Q: Which surface of the target does this minibinder cover? The target is the transport protein particle 20 kDa subunit of Schizosaccharomyces pombe.

Target sequence: MTAYAAIIGTKDNPVYELEMGPINEKLDRSLNSHLNQFIVHSSLDIVDQLQWTSNAFYMKTIDQFHEMYISAYVTPSNMRFMLLHQNQSADNIKLFFQELHELYIKTLMSPFYQPNQPIRSQAFDLKVRSIARRYL

Starting binder, 71 residues: GAAAERARQRRLRKAYIDIGFEIIRSTRRATLQRLGREQEAVAAQMSDDPFHQELIAHGRNMLAFKLRQAN

Computed backbone of the complex, before any changes:
């Protein structure tokens, strides 16, 4: 199973990243991670343009690379949830984003978390990994 | 040798991606055009591995998208 998920802040900054498996097995881990970041960040311009030309908050497939697909979900506060996946069903992707959004909202409710900052909680990471294994 | 060539190709892949991030951060047409030329110079040294072809195609598409929106 290969997937890469990111929560991207309003200044195009990564707030959270999850990597499950490599895009290309022939590349070392460091280069696979760099590639994940490149593909997702290059897709942010597409997400931002689609928001200006439509009212879509959920974007099933905005880009494709090396048999992987990029999906996006934009929150009301303009946080971008990005998902690189192996062509999972639209229903599964939507459920993944919905549960990730609920988890993100719970993080925002903590008085110790400053919005738009990295989420470094191990509990958060374990929950996102569980959600990813369930739907992806 | 083969090990040296594998290391060289890894450096080229990384360089291509690094220039790609500079393109993502840029908005001016002249800067985008210069970075595009730099990416093509790197691409010319990359092997004809199918993965490299996919990476180069992605980079070219991204640059084209950026240029349509450039100042």
């Amino acid at each position: 199973m290969t997937a890469y998920a990111a929560i991207i802040g309003t200044k195009d900054n990564p707030v959270y990243e999850l990597e499950m498996g490599p895009i290309n097995e022939k590349l070392d881990r460091s280069l696979n991670s760099h590639l994940n970041q490149f593909i997702v960040h290059s897709s942010l311009d597409i997400v931002d343009q689609l928001q200006w030309t439509s009212n879509a908050f959920y974007m099933k497939t905005i880009d494709q690379f090396h048999e992987m697909y990029i999906s996006a979900y934009v929150t009301p506060s303009n946080m971008r949830f990005m998902l690189l996946h192996q062509n999972q069903s639209a229903d599964n992707i939507k459920l993944f984003f919905q549960e990730l959004h609920e988890l993100y909202i719970k993080t925002l409710m903590s008085p110790f978390y400053q919005p738009n900052q990295p989420i470094r909680s191990q509990a958060f990471d374990l929950k996102v990994r569980s959600i990813a294994r369930r739907y992806l | 040798g083969a090990a040296a060539e594998r290391a060289r190709q890894r450096r080229l892949r990384k360089a291509y991606i690094d220039i790609g991030f500079e393109i993502i951060r840029s908005t001016r047409r002249a800067t985008l055009q210069r970075l595009g030329r730099e990416q093509e110079a790197v691409a010319a040294q990359m092997s004809d591995d199918p993965f490299h072809q996919e990476l180069i195609a992605h980079g070219r598409n991204m640059l084209a998208f950026k240029l349509r929106q450039a100042n």

A: It covers a mostly helical face running from target Ser30 to Gln49, centred on Phe38, with the Asn24 to Asp28 loop and Phe65 and His66 alongside. The binder meets it with its first and third helices. All structures and changes in binding described here are computed, not measured.

Q: With the start as the working design, what comes of binder Arg10 to Asn and Lys14 to Arg?

A: Predicted affinity decreases sharply. Arg10 has a salt bridge to target Asp28, while Lys14 only grazes target Leu31 and His34. Losing the bridge may matter, but the variant cannot be placed reliably, so its contacts are unknown.

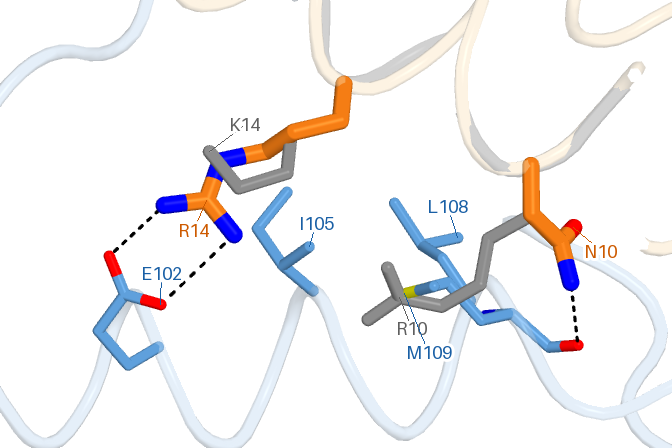
Arg10 to Asn and Lys14 to Arg, with the old binder overlaid on the new pose: old side chains gray, new ones orange, and target Glu102, Ile105, Leu108 and Met109 blue. Here and below, any dashes link polar atoms that lie close in one sampled model; some don't hold up in repeat predictions, and the text doesn't count them.

Q: What about Arg13 to Trp with Phe51 to Gln?

A: That is a large predicted loss. Arg13 rests against target Leu27 and Leu31, and Phe51 nestles among target Asn24, Leu27, Leu35, Phe65 and His66. Polar glutamine plausibly suits that oily patch poorly, though no dependable pose emerges and either substitution could be responsible.

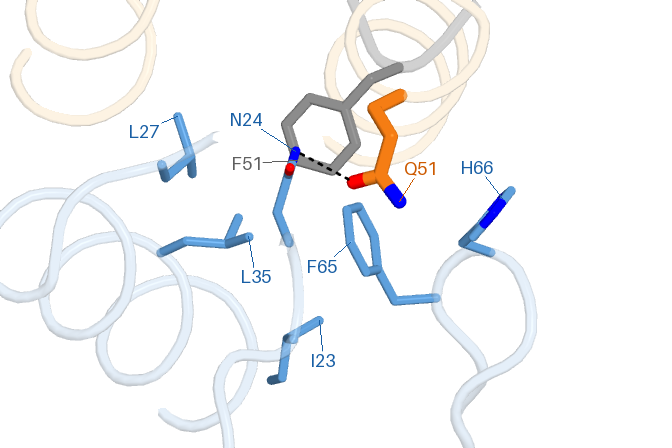
Phe51 to Gln among target Asn24, Leu27, Leu35, Phe65 and His66.

Q: And Arg10 to Lys, Phe51 to Asn and Met62 to Val?

A: By the model, this variant is far less likely to bind, and its placement is uncertain. Position 51 again turns polar, and Met62, which lies against target Phe38 and Ser42, is shortened. Lost hydrophobic packing is a reasonable guess. The start remains the working design.

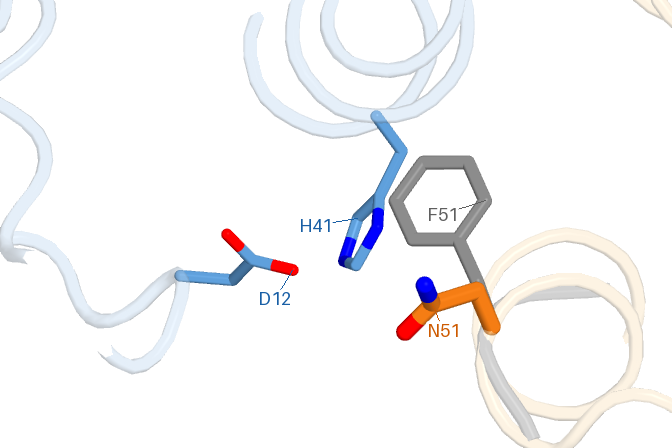
Phe51 to Asn, with the old binder overlaid on the new pose and target Asp12 and His41 shown.

Q: How does a round of Phe51 to Leu, Glu54 to Asp and Met62 to His go?

A: Predicted binding is improved, and all three third-helix substitutions are kept. Leu51 stays hydrophobic, touching target Phe65 and His66, and Asp54 retains a hydrogen bond to that histidine. His62 trades packing against target Phe38 for a hydrogen bond to target Asp45. Arg10's salt bridge disappears. Which substitution supplies the gain is unresolved.

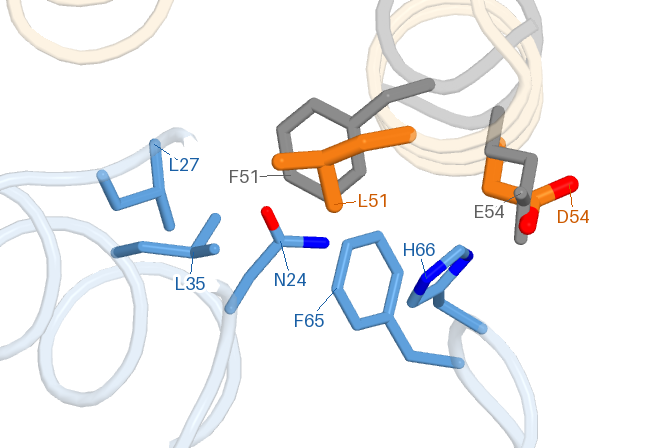
Phe51 to Leu and Glu54 to Asp near target Leu27, Leu35, Phe65 and His66.

Q: On that background, what do Arg10 to Asn and Lys14 to Arg do?

A: Now predicted affinity increases, and both join the working design. Arg10 has no stable partner here, whereas Asn10 touches target Leu31. Arg14 reaches that leucine too, adding a salt bridge to target Asp28 and a hydrogen bond to target Ser30. The pair may fare differently this time because Arg10 no longer has a bridge to lose.

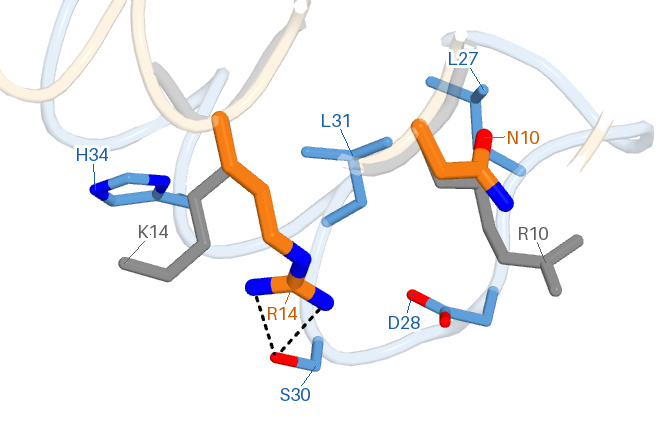
Lys14 to Arg and Arg10 to Asn beside target Asp28, Ser30 and Leu31.

Q: What follows from Arg14 to Gln with His62 to Ser?

A: Predicted binding is greatly reduced. Gln14 hydrogen-bonds to target His34 but gives up the links to target Asp28 and Ser30, and binder Asp18 loses its own bond to that histidine. Little Ser62 no longer reaches target Asp45. Any of these polar losses could contribute.

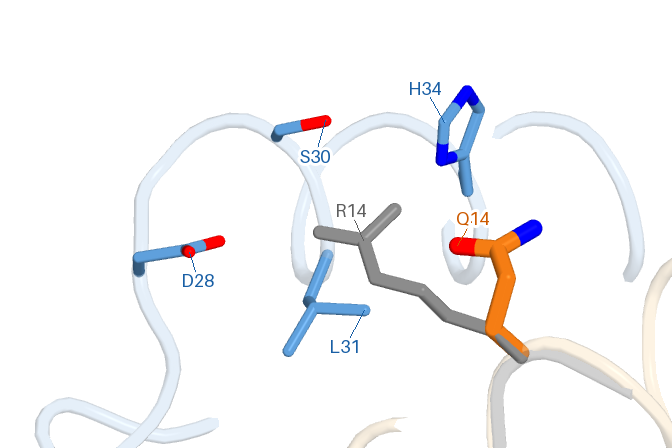
Arg14 to Gln with target Asp28, Ser30, Leu31 and His34.

Q: And Phe21 to Trp alone?

A: It is predicted to diminish binding severely. Either ring lies against target Gln37, Phe38 and His41, but hydrogen bonds vanish from Arg14 to target Ser30 and from Asp18 to target His34. The bulkier ring may nudge the first helix, at a cost that a new salt bridge from Asp49 to target Lys26 does not repay.

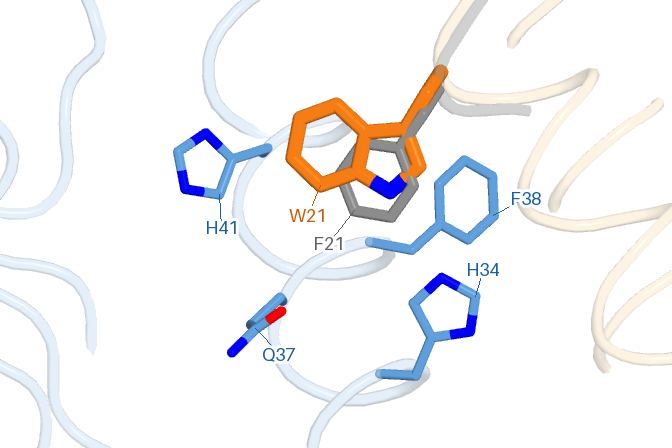
Phe21 to Trp against target His34, Gln37, Phe38 and His41.

Q: What of Arg14 to His, His62 to Thr and Gln69 to Asn?

A: A large predicted loss results. His14 hydrogen-bonds to target His34 but lacks arginine's salt bridge, Thr62 drops the bond to target Asp45, and Asn69 loses a faint touch on target Gln49. Asn10 picks up a hydrogen bond to target Asp28, apparently too little to compensate for the shorter side chains.

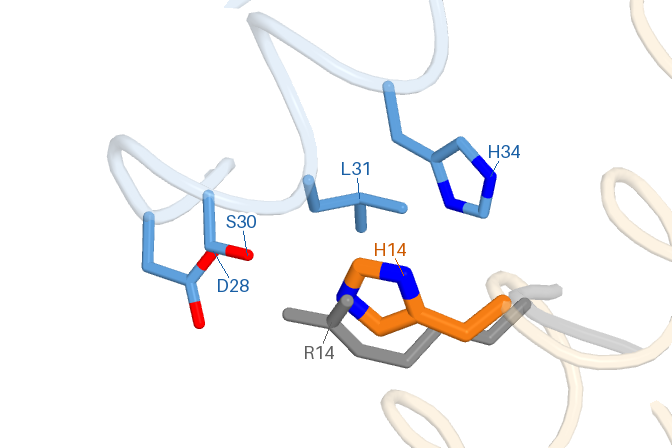
Arg14 to His near target Asp28, Ser30, Leu31 and His34.

Q: How about Ile17 to Gln, Gly20 to Met and His62 to Arg?

A: The model finds this variant much less likely to bind and gives no trustworthy arrangement. Ile17 sits against target His34, Leu35 and Phe38, so a polar replacement may be costly, but the other two substitutions cannot be excluded.

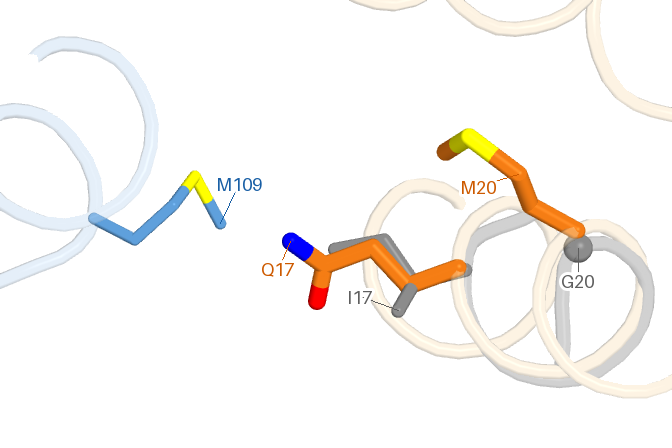
Ile17 to Gln and Gly20 to Met, with the old binder overlaid on the new pose and target Met109 shown.

Q: And Arg14 to Lys, Ile24 to Met and Asp54 to Glu?

A: Predicted affinity decreases steeply, conservative as these look. Binder Ile24 fits against target Phe38, His41 and Ser42, while Arg14 and Asp54 make polar contacts. Shape and reach may matter as much as chemical class, but without a reliable pose the cause stays open.

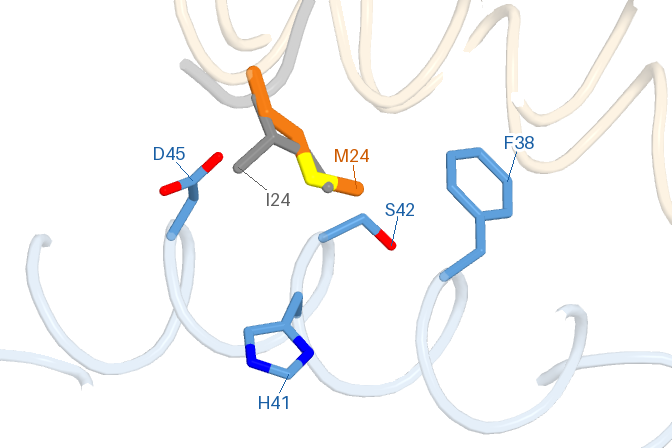
Ile24 to Met beside target Phe38, His41, Ser42 and Asp45.

Q: What happens with the binder's own Phe65 to Arg?

A: It is predicted to boost binding, and it is carried forward. The phenylalanine lies against target Asp45, Ile46 and Gln49. Arginine keeps the first two contacts, forms a salt bridge with that aspartate and hydrogen-bonds to the backbone of target Ser42. A positive charge seems to suit this acidic spot, even though His62 loses its bond there.

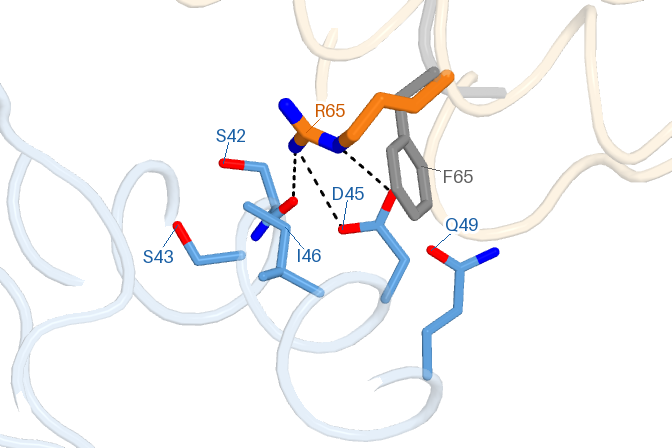
Binder Phe65 to Arg near target Ser42, Asp45, Ile46 and Gln49.

Q: And Arg13 to Val?

A: There is a slight predicted gain, so Val13 enters the working design. Its contact shifts from target Leu27 to Leu31, a sensible neighbour for a small hydrophobic group. Elsewhere, Phe21 meets target His34 and Asp49, in a binder loop, pairs with target Lys26, so the benefit may be partly indirect.

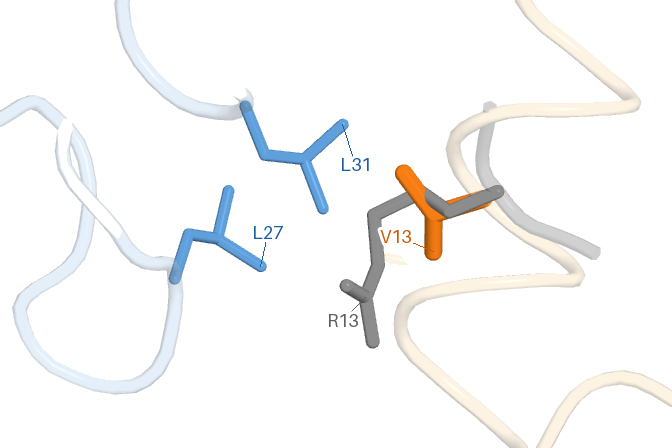
Arg13 to Val with target Leu27 and Leu31.

Q: What does His58 to Phe do?

A: Predicted binding is essentially unchanged, and His58 stays. Both rings contact target Phe38, Ile39 and Phe65. Phenylalanine gives up a hydrogen bond to target Ser42 and reaches target Ile70, while Leu51 slips off target Leu35. These changes may roughly cancel.

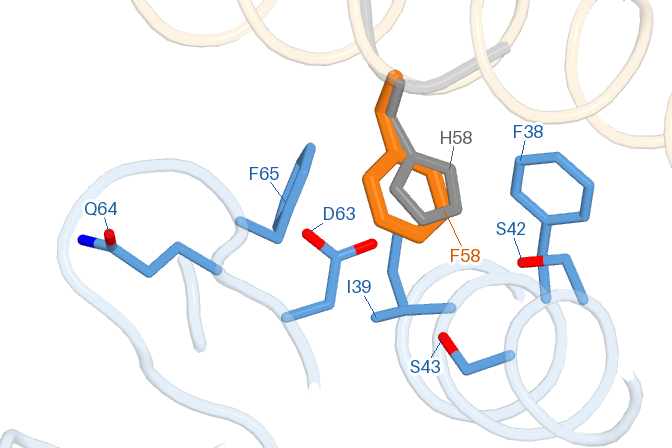
His58 to Phe among target Phe38, Ile39, Ser42 and Phe65.

Q: How does a round of Asp18 to Ser, Gly20 to Met and Asp54 to Gln fare?

A: Predicted binding is strongly reduced. The aspartates' hydrogen bonds to target His34 and His66 both go. Met20 settles on target Phe38 while Ile17 loses touch with it, which suggests crowding. Contacts gained elsewhere do not rescue the combination.

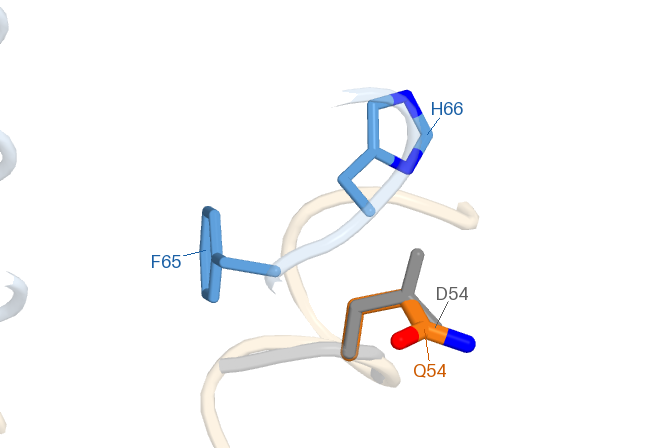
Asp54 to Gln beside target Phe65 and His66.

Q: And Arg14 to Tyr with Phe21 to Glu?

A: Predicted affinity stays about level, and neither is adopted. Tyr14 keeps the contacts with target Ser30 and Leu31, adds a hydrogen bond to that leucine's backbone and leans on target His34. Glu21 merely brushes target His34 and Phe38, where phenylalanine packs. One substitution may offset the other, or both may be neutral.

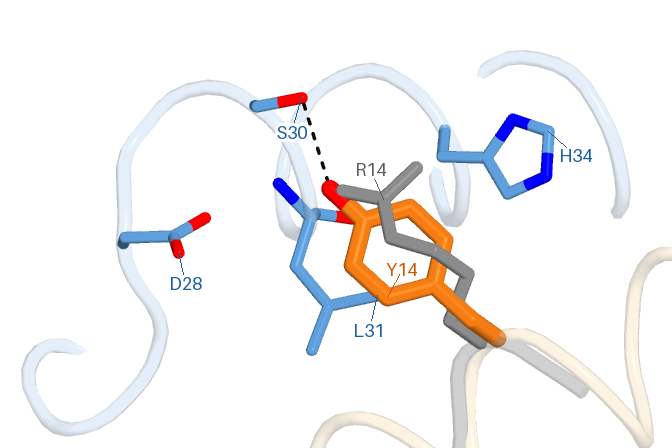
Arg14 to Tyr near target Asp28, Ser30, Leu31 and His34.

Q: Which design ranks best overall?

A: The working design carrying Asn10, Val13, Arg14, Leu51, Asp54, His62 and Arg65 does, with a large predicted gain over the start.

Its sequence is: GAAAERARQNRLVRAYIDIGFEIIRSTRRATLQRLGREQEAVAAQMSDDPLHQDLIAHGRNHLARKLRQAN

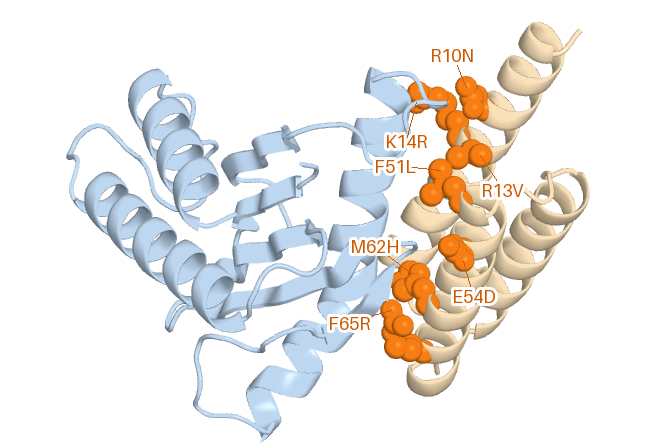
The whole final complex, with the target pale blue, the binder pale orange and side chains that differ from the start as orange spheres.

Q: What does this target want from a binder?

A: The predictions favor a largely hydrophobic centre with polar contacts around it. Binder Ile17, Phe21, Ile24, Leu55 and His58 surround target Phe38, and phenylalanine serves about equally at 58. Position 51 does best with a hydrophobic side chain facing target Phe65, and valine has a slight edge over arginine at 13.

Around that centre, they favor arginine at binder position 65 for target Asp45, and aspartates at 18 and 54 for target His34 and His66. Position 14 suits a side chain that both packs and hydrogen-bonds to target Ser30, such as arginine, or tyrosine when paired with Glu21.

They argue against tryptophan at 21. With less certainty, since these come only in combinations, they also disfavor polar residues at 17 or 51, methionine at 20, and serine or threonine in place of His62. Context matters too: the same pair of substitutions can be a predicted loss on one background and a predicted gain on another.